Q: What is the starting design, and how does it sit on its target, the ubiquitin-like domain of Xenopus laevis transmembrane and ubiquitin-like domain-containing protein 1?

Target sequence: IHLRLKFLNDTERLVTVRLSDTIMYIKRTYFPGQELRVRLIFQGQLLRDDSQTVSSLQLRDGSVLHCHISQHAS

Starting binder: SEEEERERSSAEIYLDENPRGRRLMRELVRVRGDRRALRRIKRRYLEENGGRLSEEEVDEDLDVFLEIGVNAFRYMRRRRRQ

Computed backbone of the complex, before any changes:
């Protein structure tokens, strides 16, 4: 399925993921070097559990993830 | 029809889709540096999440939302100043 990664600066990335992919995998694959800084928000909820899969979050083809790169990794 | 065809920014879309989050972010930006106001916001956030988050998790969440709010509102102002 395809996810739309939207950033606050009007950039959007279309990415292809599998239903079995985890949030951790998405972070490592599409945000290399920033995995500890990236925050993903879906439907107003911060995705805290990196072990959740695309299917467990009920993400669908065309779903939007709002992305923020934090200035702090802590 | 012929006037408002431009796409909303990602920040505008995010704020429009998350009205509760929009209010939270605006409050955080307005009261940053005010420890008493921040504690009230933290307590409310924890209650809305059913008391399931640790204090550290609440702090992390609010810090993220503050960063987003500052950047979103600042970014939207830059586009207007054009």
């Amino acid at each position: 399925i395809h996810l739309r990664l939207k950033f606050l600066n009007d950039t959007e990335r279309l990415v292809t993921v599998r239903l079995s992919d985890t949030i951790m995998y998405i972070k490592r694959t599409y945000f290399p070097g920033q995995e500890l800084r990236v925050r993903l928000i879906f439907q107003g909820q911060l995705l805290r559990d990196d072990s959740q899969t695309v299917s467990s979050l009920q993400l669908r083809d065309g779903s939007v993830l709002h992305c923020h790169i934090s200035q702090h990794a802590s | 029809s012929e006037e408002e065809e431009r796409e909303r920014s990602s920040a505008e879309i995010y704020l429009d889709e998350n009205p509760r989050g929009r209010r939270l972010m605006r409050e955080l930006v307005r009261v940053r540096g005010d420890r008493r106001a921040l504690r009230r916001i933290k307590r409310r956030y924890l209650e809305e999440n059913g008391g399931r988050l640790s204090e550290e998790e609440v702090d992390e969440d609010l810090d993220v939302f503050l960063e987003i709010g500052v950047n979103a509102f600042r970014y939207m102002r830059r586009r207007r100043r054009q």

A: All structures and binding outcomes here are computed rather than measured. The binder, an 82-residue miniprotein, docks mainly through helix 5. Its Glu57, Glu60 and Asp61 form salt bridges with target Arg48, and its Glu67 hydrogen-bonds to target His68, Ser70 and His72. Binder Val64, Ile68 and Tyr75 cover a surface that includes target Leu46 and Leu8. From helix 2, binder Ser10 hydrogen-bonds to target Phe7 and Asp10, while binder Tyr14 rests against target Ile41 and His66.

Q: With this as the parent sequence, does Glu57Asp/Glu67Asn strengthen the binder's hold?

A: No, predicted binding gets weaker, and the parent sequence stays. Both substitutions shorten helix 5 side chains that reach the target, at Arg48 and around His68 respectively. Lost reach is a plausible cause, but the design cannot be placed reliably, so its contacts are unknown.

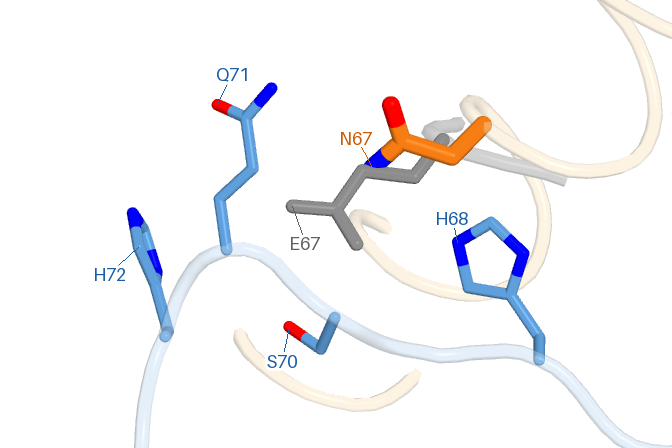
Binder Glu67Asn, with the old side chain gray, the new one orange, and target His68, Ser70, Gln71 and His72 blue. Only one of the repeated predictions is pictured each time, with dashes for its possible hydrogen bonds; the text goes by what most predictions agree on, which may be fewer bonds.

Q: True or false: Phe65Trp/Asn71Asp and the parent sequence bind about equally?

A: False; this design is predicted to bind better, and both substitutions carry forward. On helix 5, binder Phe65 only grazes target Gly44, whereas the larger tryptophan lies across target Ile41, Gly44 and Leu46. Binder position 71 remains peripheral, while binder Ala72 gains contact with target Leu8. Covering the hydrophobic patch probably helps, though neither substitution is tested alone.

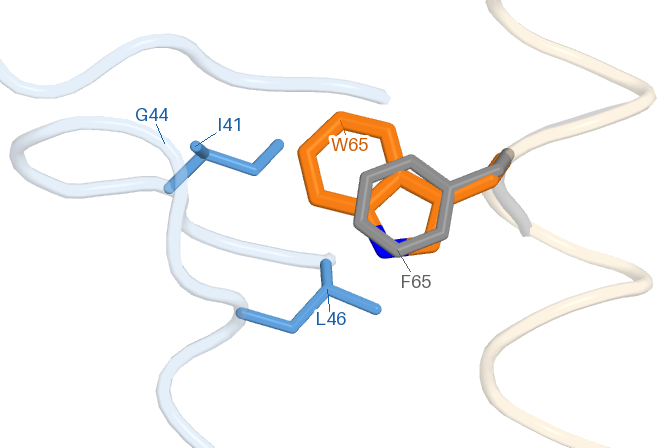
Binder Phe65Trp with target Ile41, Gly44 and Leu46.

Q: Does binding rise after Asp61Asn/Arg79Val?

A: No, it is predicted to fall. Binder Asn61 offers target Arg48 a hydrogen bond in place of a salt bridge. Farther along helix 5, valine cannot maintain the salt bridge from binder Arg79 to target Asp10. Either lost charge pair could account for the decline.

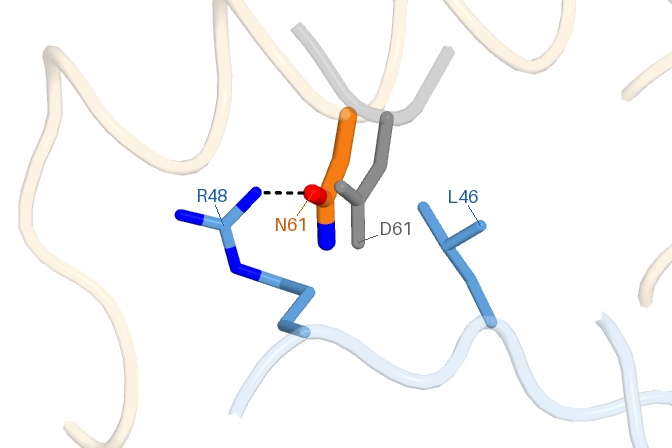
Binder Asp61Asn with target Leu46 and Arg48.

Q: How does Glu57Asp/Asp71Gly affect the bound state?

A: Its modelled stability is about the same, so the parent sequence is kept. The shorter binder Asp57 loses steady contact with target Arg48, and binder Gly71 gives up a glancing touch on target Leu8 and His68. These contacts appear dispensable in this setting.

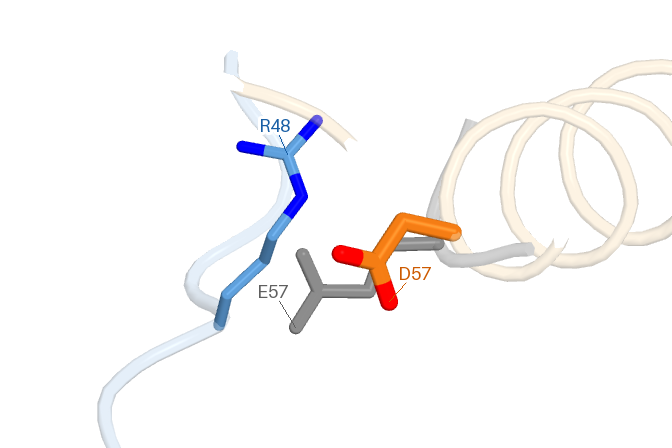
Binder Glu57Asp with target Arg48.

Q: Is Glu57Pro/Glu67Asp a favourable change?

A: No, it is predicted to be strongly unfavourable. No dependable bound arrangement emerges, so any explanation is tentative. Proline may disturb helix 5 near target Arg48, and aspartate, despite keeping the charge, may be too short for the hydrogen bonds to target His68 and Ser70.

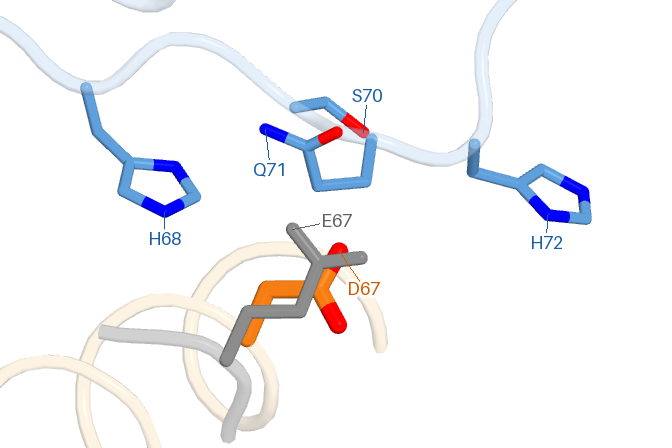
Binder Glu67Asp with target His68, Ser70, Gln71 and His72.

Q: Does Glu17Ala weaken or strengthen the association?

A: Neither to any clear degree in the prediction, and it is not adopted. Alanine removes a hydrogen bond from helix 2 to target His66. That bond seems to add little, perhaps because water competes for both partners.

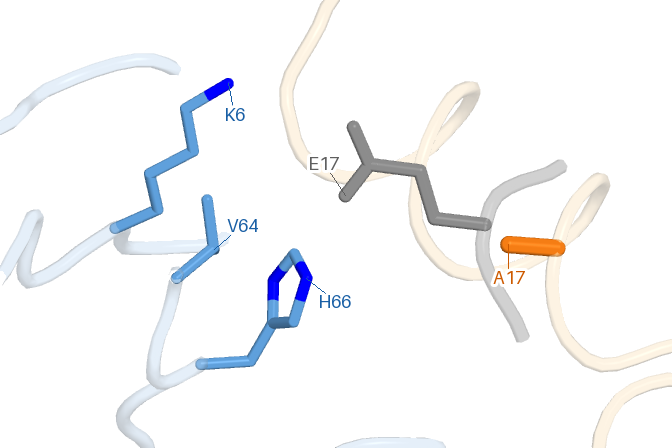
Binder Glu17Ala with the target's Lys6, Val64 and His66.

Q: Does Asp61Ile/Ala72Phe tighten the hold on the target?

A: No, computed binding gets weaker. Isoleucine cannot form a salt bridge with target Arg48, and phenylalanine may be too bulky where alanine fits against target Leu8. Both ideas are inferences, since this design's placement is uncertain.

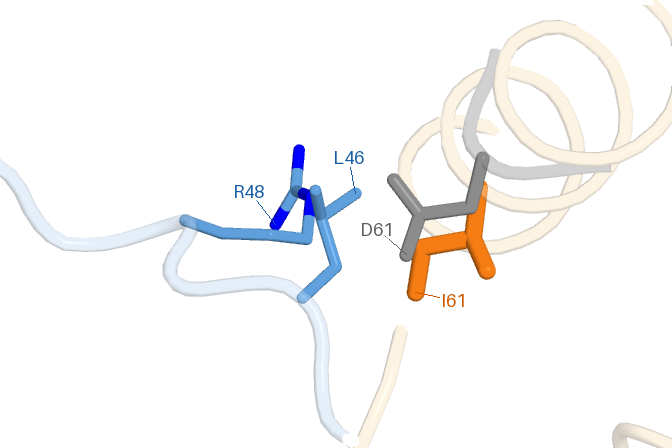
Binder Asp61Ile with target Leu46 and Arg48.

Q: True or false: Tyr14Phe binds about as well as the parent sequence?

A: False; it is predicted to bind far better and becomes the parent sequence. This helix 2 ring keeps its contact with target His66 and now also meets target Leu8. Only a hydroxyl is removed, so the gain belongs to that change. A likely reason is that the ring can settle against nonpolar surface without the cost of burying a polar group.

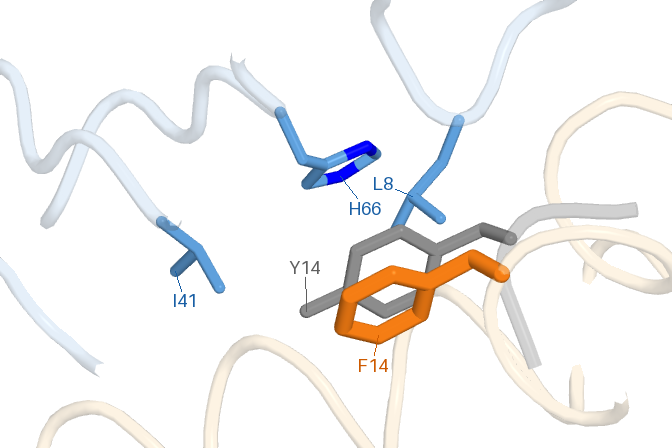
Binder Tyr14Phe with target Leu8, Ile41 and His66.

Q: Does binding increase with Asp61Glu/Glu67Gln?

A: No, predicted binding falls sharply. Binder Glu61 touches target Leu46 and Arg48 but loses the salt bridge, suggesting that geometry matters as well as charge. The neutral binder Gln67 still bonds to the backbone of target Gln71 and lies against target His72, but the hydrogen bonds to target His68, Ser70 and His72 disappear. Either substitution could dominate.

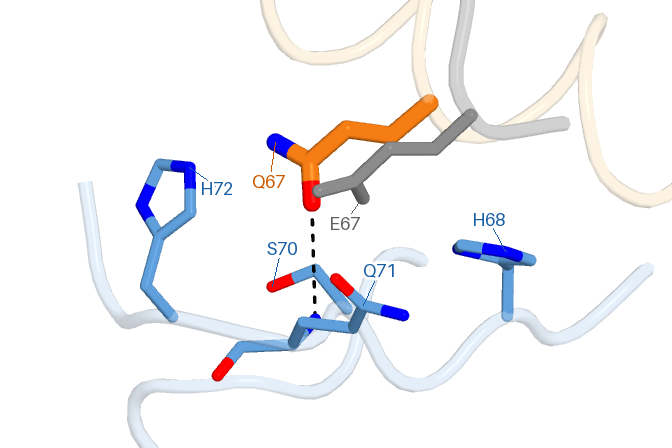
Binder Glu67Gln with target His68, Ser70, Gln71 and His72.

Q: What does Glu57Asp/Trp65Tyr do to the bound state?

A: It destabilises the modelled complex. Binder Asp57 again lets go of target Arg48, this time costing a salt bridge. Binder Tyr65 merely brushes target Leu46, where tryptophan spans target Ile41, Gly44 and Leu46. Since Glu57Asp is tolerated in an earlier design, the smaller ring is the likelier cause.

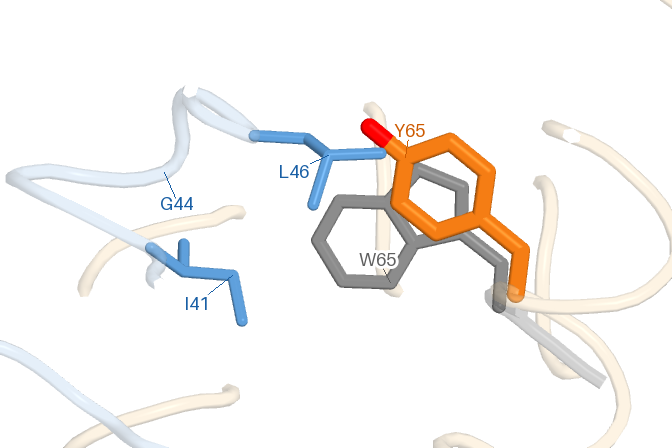
Binder Trp65Tyr with target Ile41, Gly44 and Leu46.

Q: Is Asn18Ser/Asp61Met favourable for binding?

A: No, the prediction is unfavourable. Binder position 18, in a loop, touches target Gly44 with either side chain. Binder Met61 lies against target Arg48 but lacks aspartate's salt bridge and its contact with target Leu46. This points to position 61, although neighbouring contacts shift too.

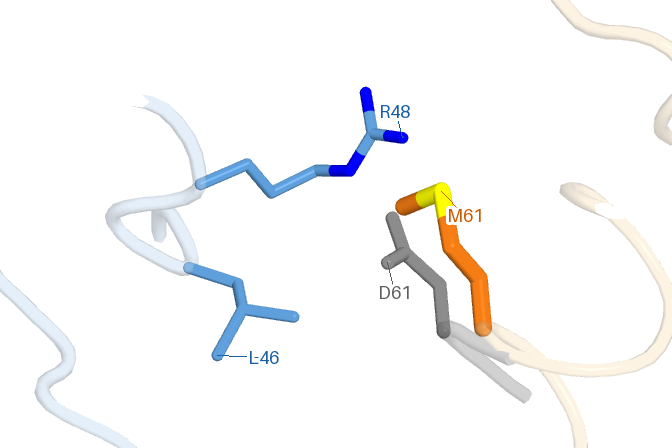
Binder Asp61Met with target Leu46 and Arg48.

Q: Does Trp65His/Glu67Asn weaken or strengthen the association?

A: It greatly weakens the predicted association. Neither new side chain keeps a lasting contact with the target. The smaller, more polar histidine leaves the patch around target Ile41, and asparagine loses the hydrogen bonds around target Ser70. Helix 5 probably suffers from losing both holds together.

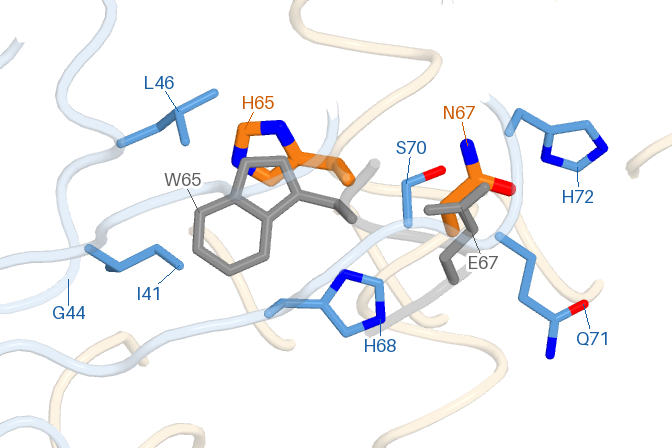
Binder Trp65His/Glu67Asn with target Ile41, Gly44, Leu46, His68, Ser70, Gln71 and His72.

Q: Does Asn49Gln/Tyr75Arg strengthen the binder's hold?

A: Yes, predicted binding strengthens, and both substitutions join the parent sequence. On helix 4, the longer glutamine hydrogen-bonds to target Gln45, which asparagine hardly reaches. Binder Arg75 lies against target Leu8 and Asn9, as tyrosine does. Binder Phe14 also gains contact with target Ile41, and binder Asp71 with target Leu8. The new hydrogen bond may contribute, but the credit cannot be divided.

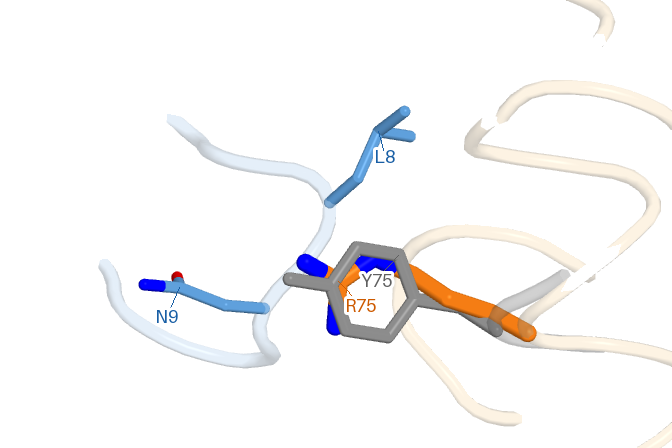
Binder Tyr75Arg with target Leu8 and Asn9.

Q: True or false: Ser9Asn/Tyr45Leu and the parent sequence bind about equally?

A: False; this design is expected to bind worse. Binder loop position 9 only skims target Asp10 either way, and Leu45 on binder helix 4 loses a faint contact with target Leu46. These changes explain little. The effect may be indirect, since binder Gln49 loses its bond to target Gln45, and binder Trp65 its contact with target Gly44.

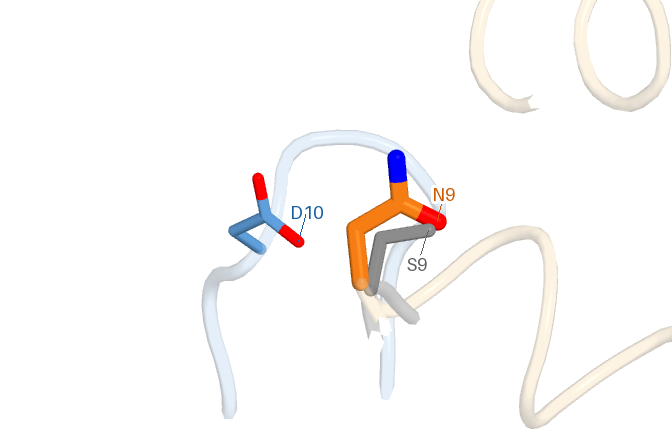
Binder Ser9Asn with target Asp10.

Q: Does binding rise after Ala11Leu/Val64Lys?

A: No, it falls steeply in the prediction. Binder Leu11, on helix 2, stays at the margin of the interface. Binder Lys64 retains valine's contacts with target Arg39 and Leu46 but brings a positive charge close to that arginine, so repulsion is a plausible cause. Binder Glu60 also loses its salt bridge to target Arg48, and binder Ser10 loses contacts with target Leu8 and Asp10.

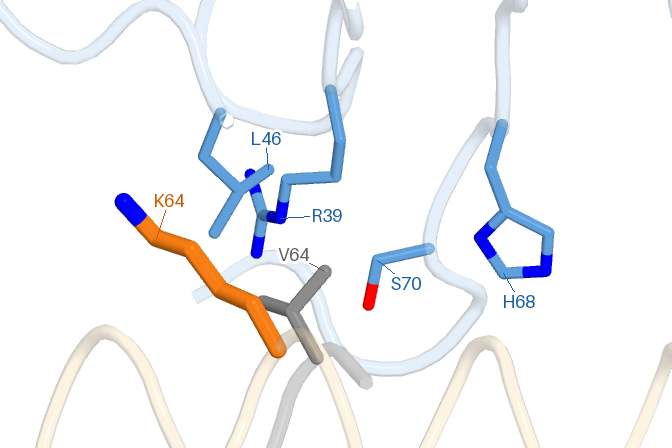
Binder Val64Lys with target Arg39, Leu46, His68 and Ser70.

Q: How would you characterise the impact of Gln49Thr/Glu67Ser?

A: The computed bound state is heavily destabilised. Binder Thr49 loses the hydrogen bond to target Gln45. Binder Ser67 still bonds to target His68, but no longer to target Ser70 or Gln71. Both side chains seem too short to do the work of those they replace.

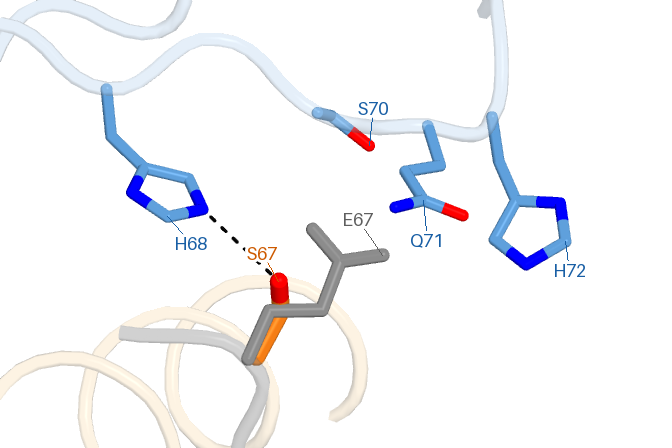
Binder Glu67Ser with target His68, Ser70, Gln71 and His72.

Q: Which design is best overall?

A: The one carrying Tyr14Phe/Asn49Gln/Phe65Trp/Asn71Asp/Tyr75Arg. It is predicted to bind far better than the starting design, and its interface is modelled with confidence.

Final sequence: SEEEERERSSAEIFLDENPRGRRLMRELVRVRGDRRALRRIKRRYLEEQGGRLSEEEVDEDLDVWLEIGVDAFRRMRRRRRQ

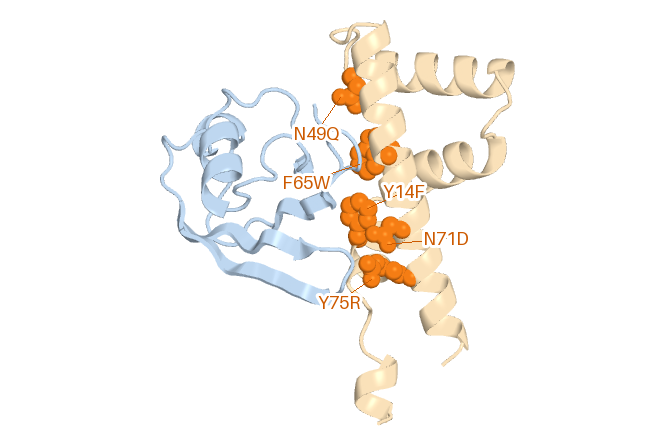
The final complex, with the target pale blue, the binder pale orange, and side chains that differ from the start as orange spheres.

Q: What does this target want from a binder?

A: The predictions favour nonpolar rings flanked by well-placed acids. The clearest case is phenylalanine at binder position 14, against target Leu8, Ile41 and His66. The other preferences come from paired substitutions and are less certain. They point to binder Trp65 over target Ile41, Gly44 and Leu46, binder Asp61 paired with target Arg48, and binder Glu67 reaching target His68, Ser70 and Gln71. They also favour uncharged binder Val64 beside target Arg39, and binder Gln49 bonding to target Gln45, in company with binder Arg75. Binder positions 17 and 71 look more tolerant, as does aspartate at 57.

On the binder, the predictions argue against a ring hydroxyl at 14, smaller rings at 65, positive charge at 64, replacing Asp61, and shortening or neutralising Glu67. Even designs that swap one acid for the other at 61 or 67 fare far worse, which suggests that side-chain length must be matched along with charge.